The target is RNA 2',3'-cyclic phosphodiesterase from Sporomusaceae, possibly a single domain of it.

Target sequence: MRLFIGIELPEQIIAELHSLQNLLRKKVRRGRFPSKHNLHLTLQFLGETSENRIEDIIRLLQTVAKVNSPFKLSFNAHLGSFGHKNPVRVVWVGVKGEMEVLLQLQTSIVGRMQELGFPAETRGYHPHVTLARDVDFIDKDFLLDQEEGEFDIGQLSCFNIDHFCLLSSNVEQGKRIYNIVETFKLIDTDTK

Starting minibinder: MTEKEKLAEELTIFYNPAQDMAIEGDNPEDIKFMAEYLRSVGYELTEEQLELIDDKDEDVGEVLGKILFSEDLLKFMRENVN

All structures and binding outcomes here are computed predictions, not measurements.

What does N27D, in a binder loop, do to the starting design?

Prediction: The swap is severely damaging. Asn27 hydrogen bonds to the target's Asp134, whereas the mutant yields no reliable bound structure. Placing one negative charge beside another is a plausible cause. The starting sequence remains the working design.

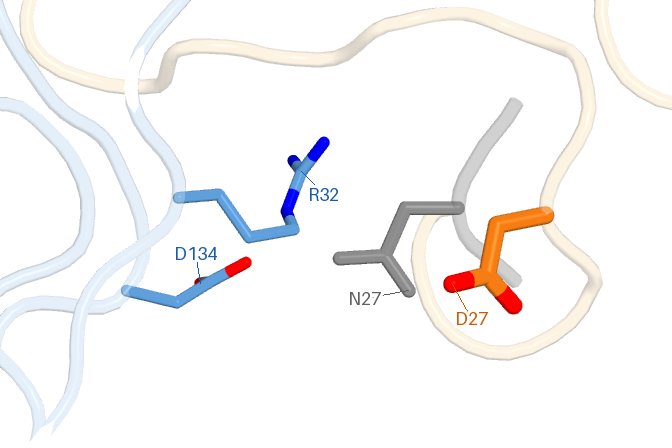
N27D overlaid on the starting pose near target Arg32 and Asp134, with the old side chain gray, the new one orange and target residues blue. These views use one predicted model apiece and draw its polar contacts as dashes; the text follows the consensus of the predictions, so the two can differ.

How does the binder respond to T12S+I23V, both in helix 1?

Prediction: Together the swaps are highly damaging, and neither is kept. Ser12 retains the contact with target Gly124 and adds a hydrogen bond to His126. Ile23 rests against target Phe4, Thr42, Phe45 and Tyr178; the shorter Val23 loses Thr42, though its backbone gains a hydrogen bond to Arg2. Poorer nonpolar packing may outweigh the new bonds, but either swap could be responsible.

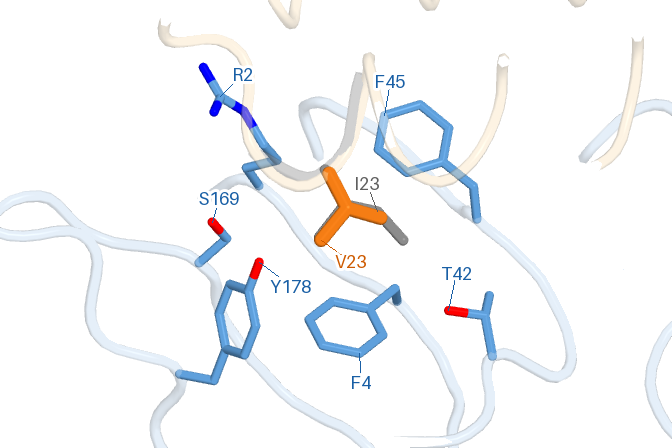
I23V among target Arg2, Phe4, Thr42, Phe45, Ser169 and Tyr178.

What follows from G61M in helix 4?

Prediction: This mutant is severely damaging and is dropped. Gly61 only grazes target Arg2, while methionine presses against Arg2, Phe45, Gly47 and Glu48. Elsewhere, binder Gln19 loses its hydrogen bond to the Phe45 backbone, and binder Leu74 shifts from target Pro119 to Glu121. The added bulk may be pushing the binder out of position.

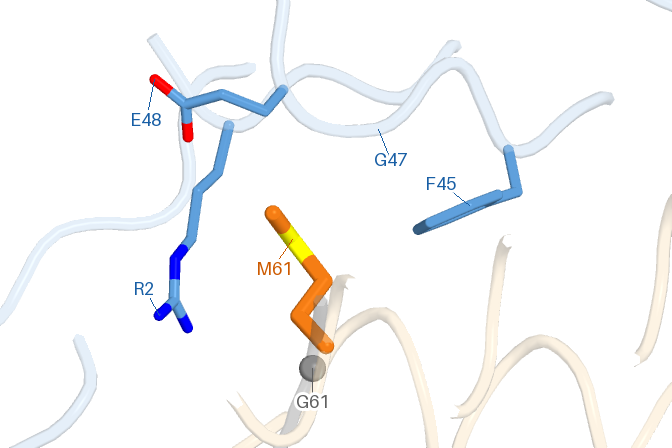
G61M beside target Arg2, Phe45, Gly47 and Glu48.

What is the effect of T12I in helix 1?

Prediction: The swap is advantageous and enters the working design. Both side chains lie against target Gly124, so the contacts alone do not explain the gain. Glycine leaves its backbone exposed, and a larger nonpolar neighbor may cover it better.

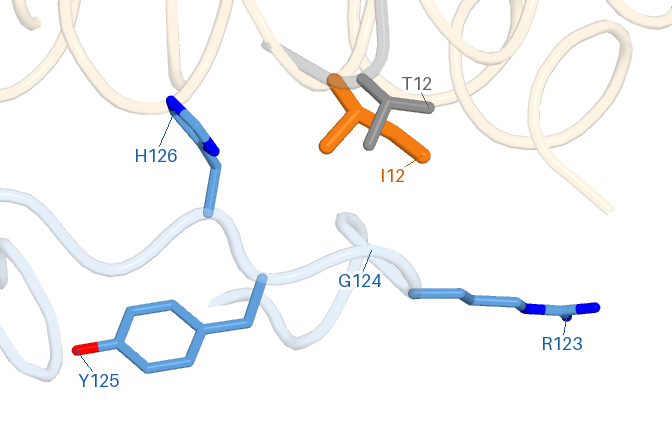
T12I along target Arg123, Gly124, Tyr125 and His126.

How does I13L, one position along, compare?

Prediction: Leucine is tolerated, with no clear gain, so Ile13 stays. It preserves the packing on target Phe82 and also reaches His126. Either hydrophobic isomer seems to suit this aromatic surface.

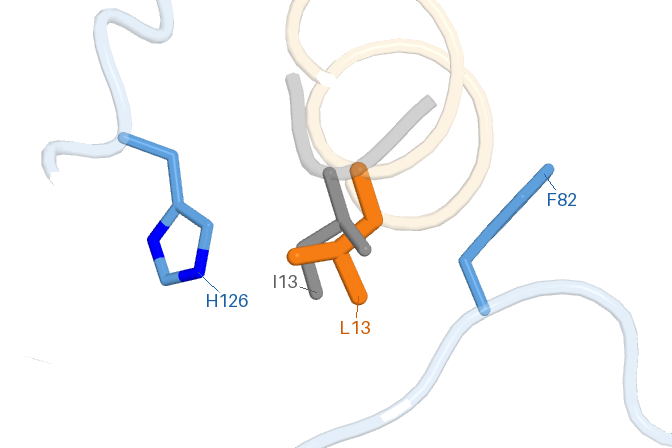
I13L with target Phe82 and His126.

What happens with D20E in helix 1?

Prediction: The longer acid is tolerated but not adopted. Asp20 hydrogen bonds to target Thr42 and His128, whereas Glu20 bonds to Thr42 and His40. Both keep a backbone bond to Arg133, although binder Gln19 loses its bond to target Phe45 in the mutant. This polar site appears to offer a carboxylate alternative partners.

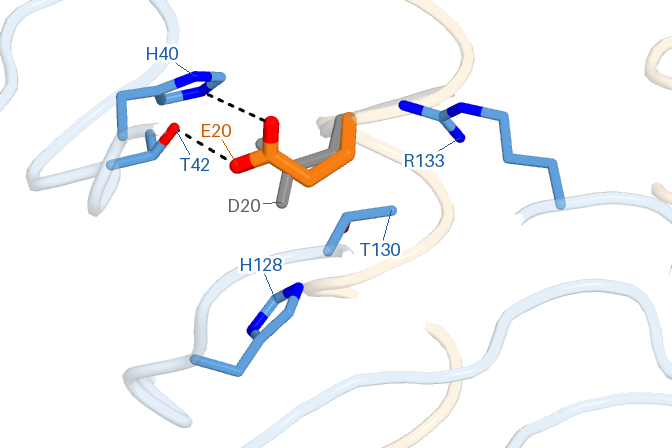
D20E among target His40, Thr42, His128, Thr130 and Arg133.

How does the binder's loop take N27H?

Prediction: The outcome is essentially unchanged, making this a tolerated swap, and Asn27 remains. Histidine gives up the hydrogen bond to target Asp134, instead bonding to and leaning on Arg32. The Asp134 bond thus looks replaceable, which supports charge as the trouble with N27D.

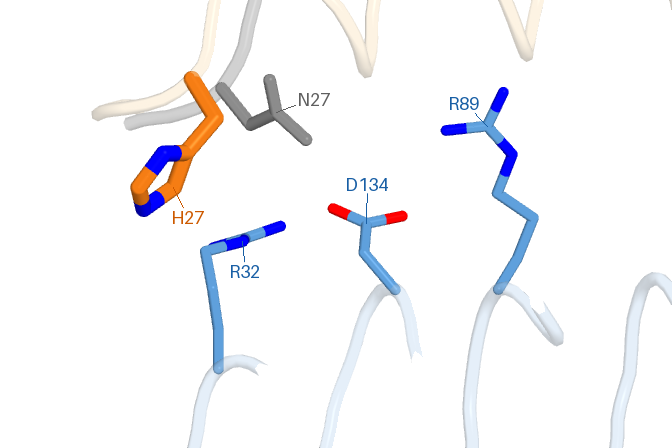
N27H near target Arg32, Arg89 and Asp134.

What does V81E do in the binder's C-terminal tail?

Prediction: Glutamate is tolerated and is not carried forward. Val81 only brushes target Arg123 and Gly124, while Glu81 lies against Arg123 and hydrogen bonds to its backbone. A bond at the interface's edge may earn little because water competes for the same groups.

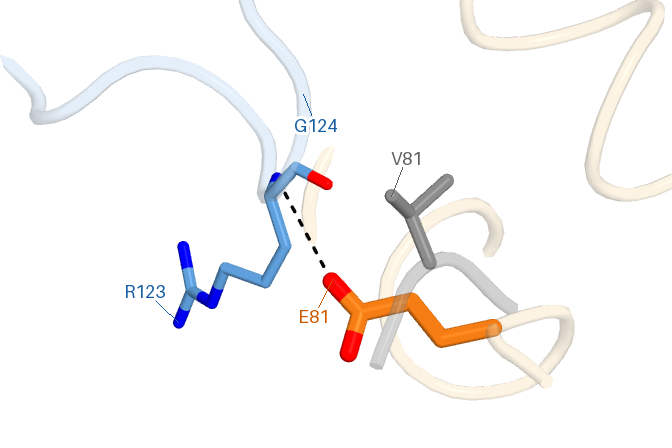
V81E beside target Arg123 and Gly124.

What comes of I12V+R78A, in helices 1 and 5?

Prediction: The pair is tolerated, leaving the working design as it is. Ile12 sits on target Gly124, whereas Val12 makes only glancing contact with that loop. Arg78 has no consistent partner here, and Ala78 scarcely reaches target Arg123. Position 12 may need nonpolar character more than a particular length, although the second swap could mask a cost.

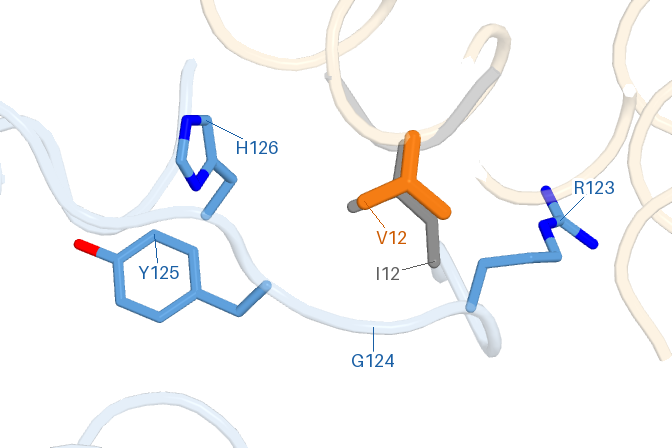
I12V along target Arg123, Gly124, Tyr125 and His126.

How does N16S+E62V, in helices 1 and 4, fare?

Prediction: This combination is advantageous, and both swaps join the working design. Ser16 keeps asparagine's hydrogen bonds to the backbone of target Gly124 and His126 but no longer packs on Tyr125. Val62 lies against target Glu48 as Glu62 did, without the negative charge, and binder Asp59 is no longer close to Glu48. Reduced repulsion and a neater fit at position 16 are both plausible, but their contributions cannot be separated.

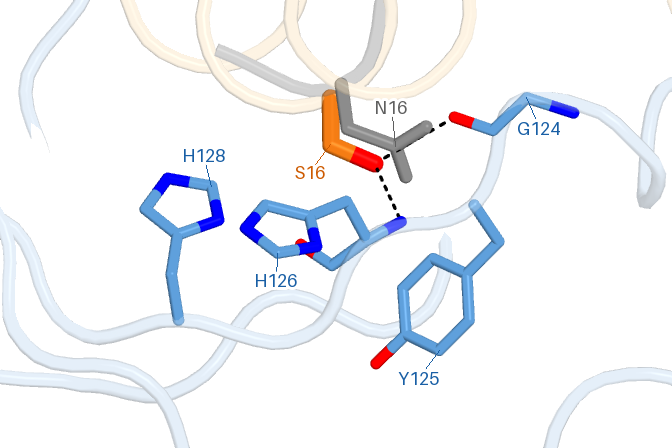
N16S with target Gly124, Tyr125, His126 and His128.

What is the result of A22M in helix 1?

Prediction: Methionine is severely damaging, so Ala22 stays. Both residues touch target Phe45, but contacts rearrange along the helix: binder Ser16 loses its bond to target Gly124, Pro17 moves from His128 toward Val90, and Asp20 gains a bond to Thr130. Alanine may already fill the available room, leaving a long side chain to displace the helix.

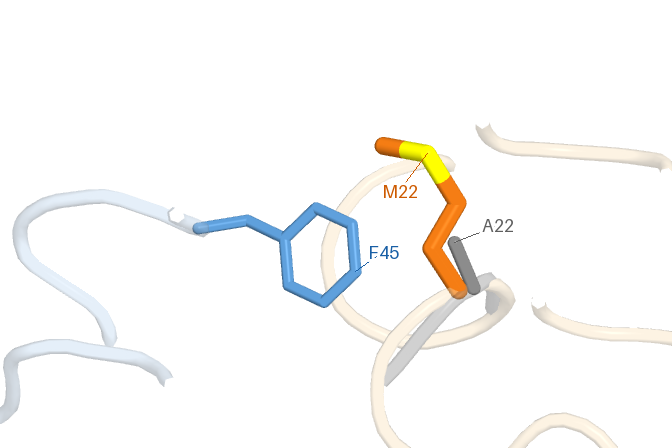
A22M against target Phe45.

What does Y37F change in helix 2?

Prediction: Removing the hydroxyl is tolerated, without enough benefit to keep the swap. Either ring packs on target Phe82, suggesting that the ring supplies the contact and the hydroxyl adds little.

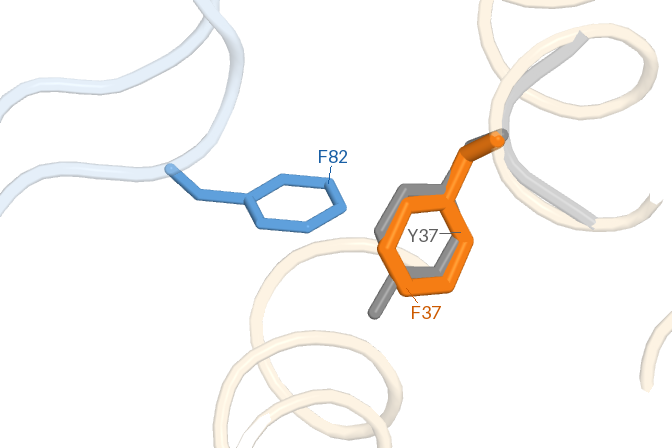
Y37F beside target Phe82.

Where does S16N+E24L, both in helix 1, lead?

Prediction: The mutant is highly damaging and is discarded. It has no dependable bound structure. In the working design, Ser16 bonds to the backbone of target Gly124 and His126, and Glu24 forms salt bridges with target Arg32 and Arg133. Earlier designs accommodate Asn16, so the likelier cause is leucine, which cannot pair with those arginines. That swap is not tested alone, however.

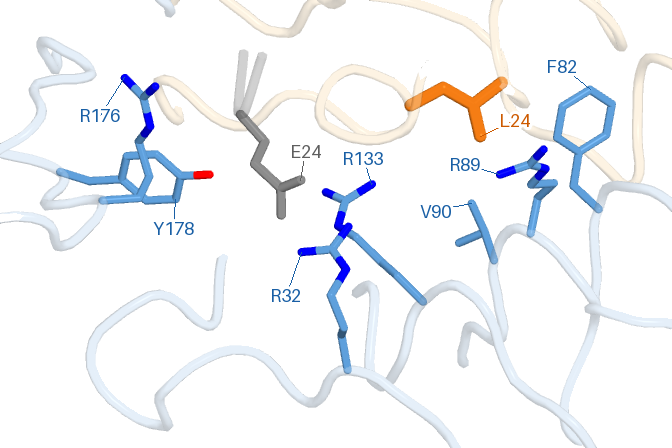
E24L overlaid on the working design's pose, with target residues including Arg32, Arg133 and Arg176.

How does helix 2 respond to E36G?

Prediction: Glycine is tolerated, and the working design keeps Glu36. The glutamate only skims target His84, and glycine makes no lasting contact, so there is apparently little to lose at the interface.

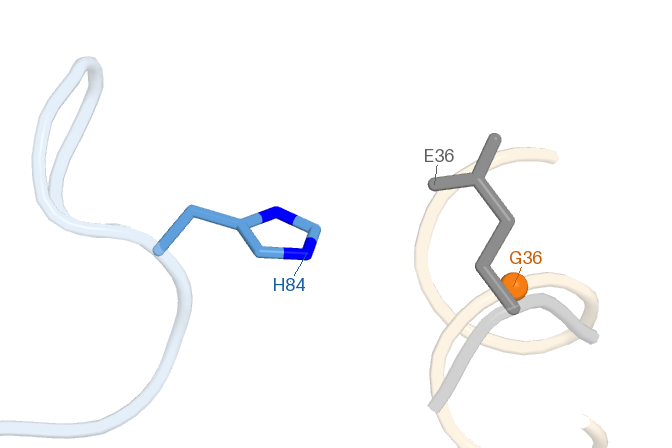
E36G near target His84.

What about Q19H+R78A, in helices 1 and 5?

Prediction: These swaps are tolerated together, and neither is retained. His19 still packs on target Phe45 but lacks glutamine's hydrogen bond to its backbone. Arg78 here lies against the similarly charged target Arg123, which Ala78 hardly reaches. The lost bond and the relieved repulsion could cancel, or both could be minor.

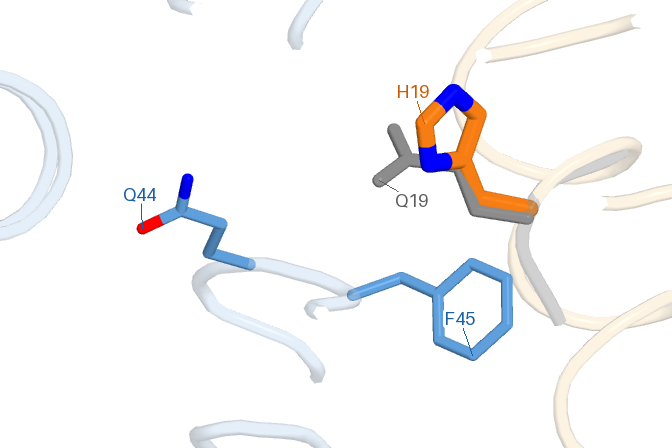
Q19H beside target Gln44 and Phe45.

What does E36H do in helix 2?

Prediction: Histidine is tolerated, so Glu36 again stays. The faint contact with target His84 gives way to no stable contact at all. Along with E36G, this suggests a peripheral position with little preference.

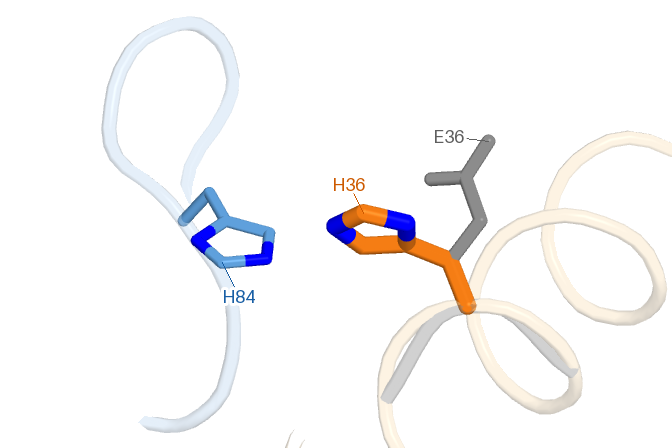
E36H near target His84.

What is the outcome of P17V in helix 1?

Prediction: Valine is advantageous and is taken into the working design. Pro17 touches target Phe82 and His128, whereas Val17 packs on Val90. Binder Glu10 and Ile13 gain contacts with target Phe82, and Ile12 with Tyr125, while Ser16 loses its bond to Gly124 and Met21 leaves Phe82. Proline lacks the backbone NH that helices use for hydrogen bonding, so valine may allow a more regular helix as well as a good hydrophobic fit.

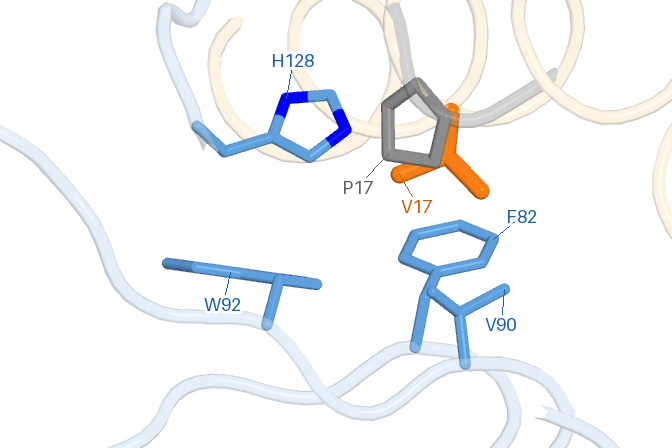
P17V among target Phe82, Val90, Trp92 and His128.

The best design carries T12I+N16S+P17V+E62V. It is predicted to bind far better than the start, with a confidently modelled interface.

Final minibinder: MTEKEKLAEELIIFYSVAQDMAIEGDNPEDIKFMAEYLRSVGYELTEEQLELIDDKDEDVGVVLGKILFSEDLLKFMRENVN

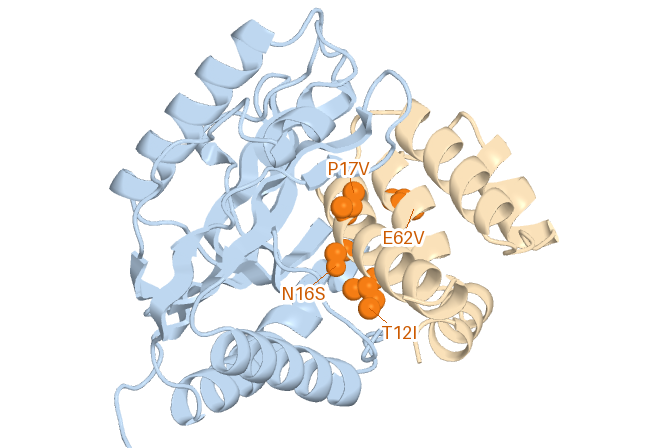
The final complex, with the target pale blue, the binder pale orange and side chains that differ from the start as orange spheres.

The predictions favor a binder whose helix 1 carries most of the interface, with nonpolar residues at position 12 over target Gly124 and Tyr125, at 13 against Phe82, and at 17 against Val90. Binder Phe14, Phe33 and an aromatic ring at 37 also surround target Phe82. Binder Ile23 and Phe69 cover target Phe45, and Ile23 is best retained, though the evidence comes from a double swap.

Among polar contacts, the models favor an acid at binder position 20 beside target Thr42, and Glu24 paired with Arg32 and Arg133. Ser16 against the target's His126 backbone and uncharged Val62 beside Glu48 are favored as a pair. Binder positions 36, 78 and 81 appear permissive. The predictions argue against bulky side chains at binder positions 22 and 61 near target Phe45, a negative charge at 27 beside Asp134, and probably the loss of the acid at 24.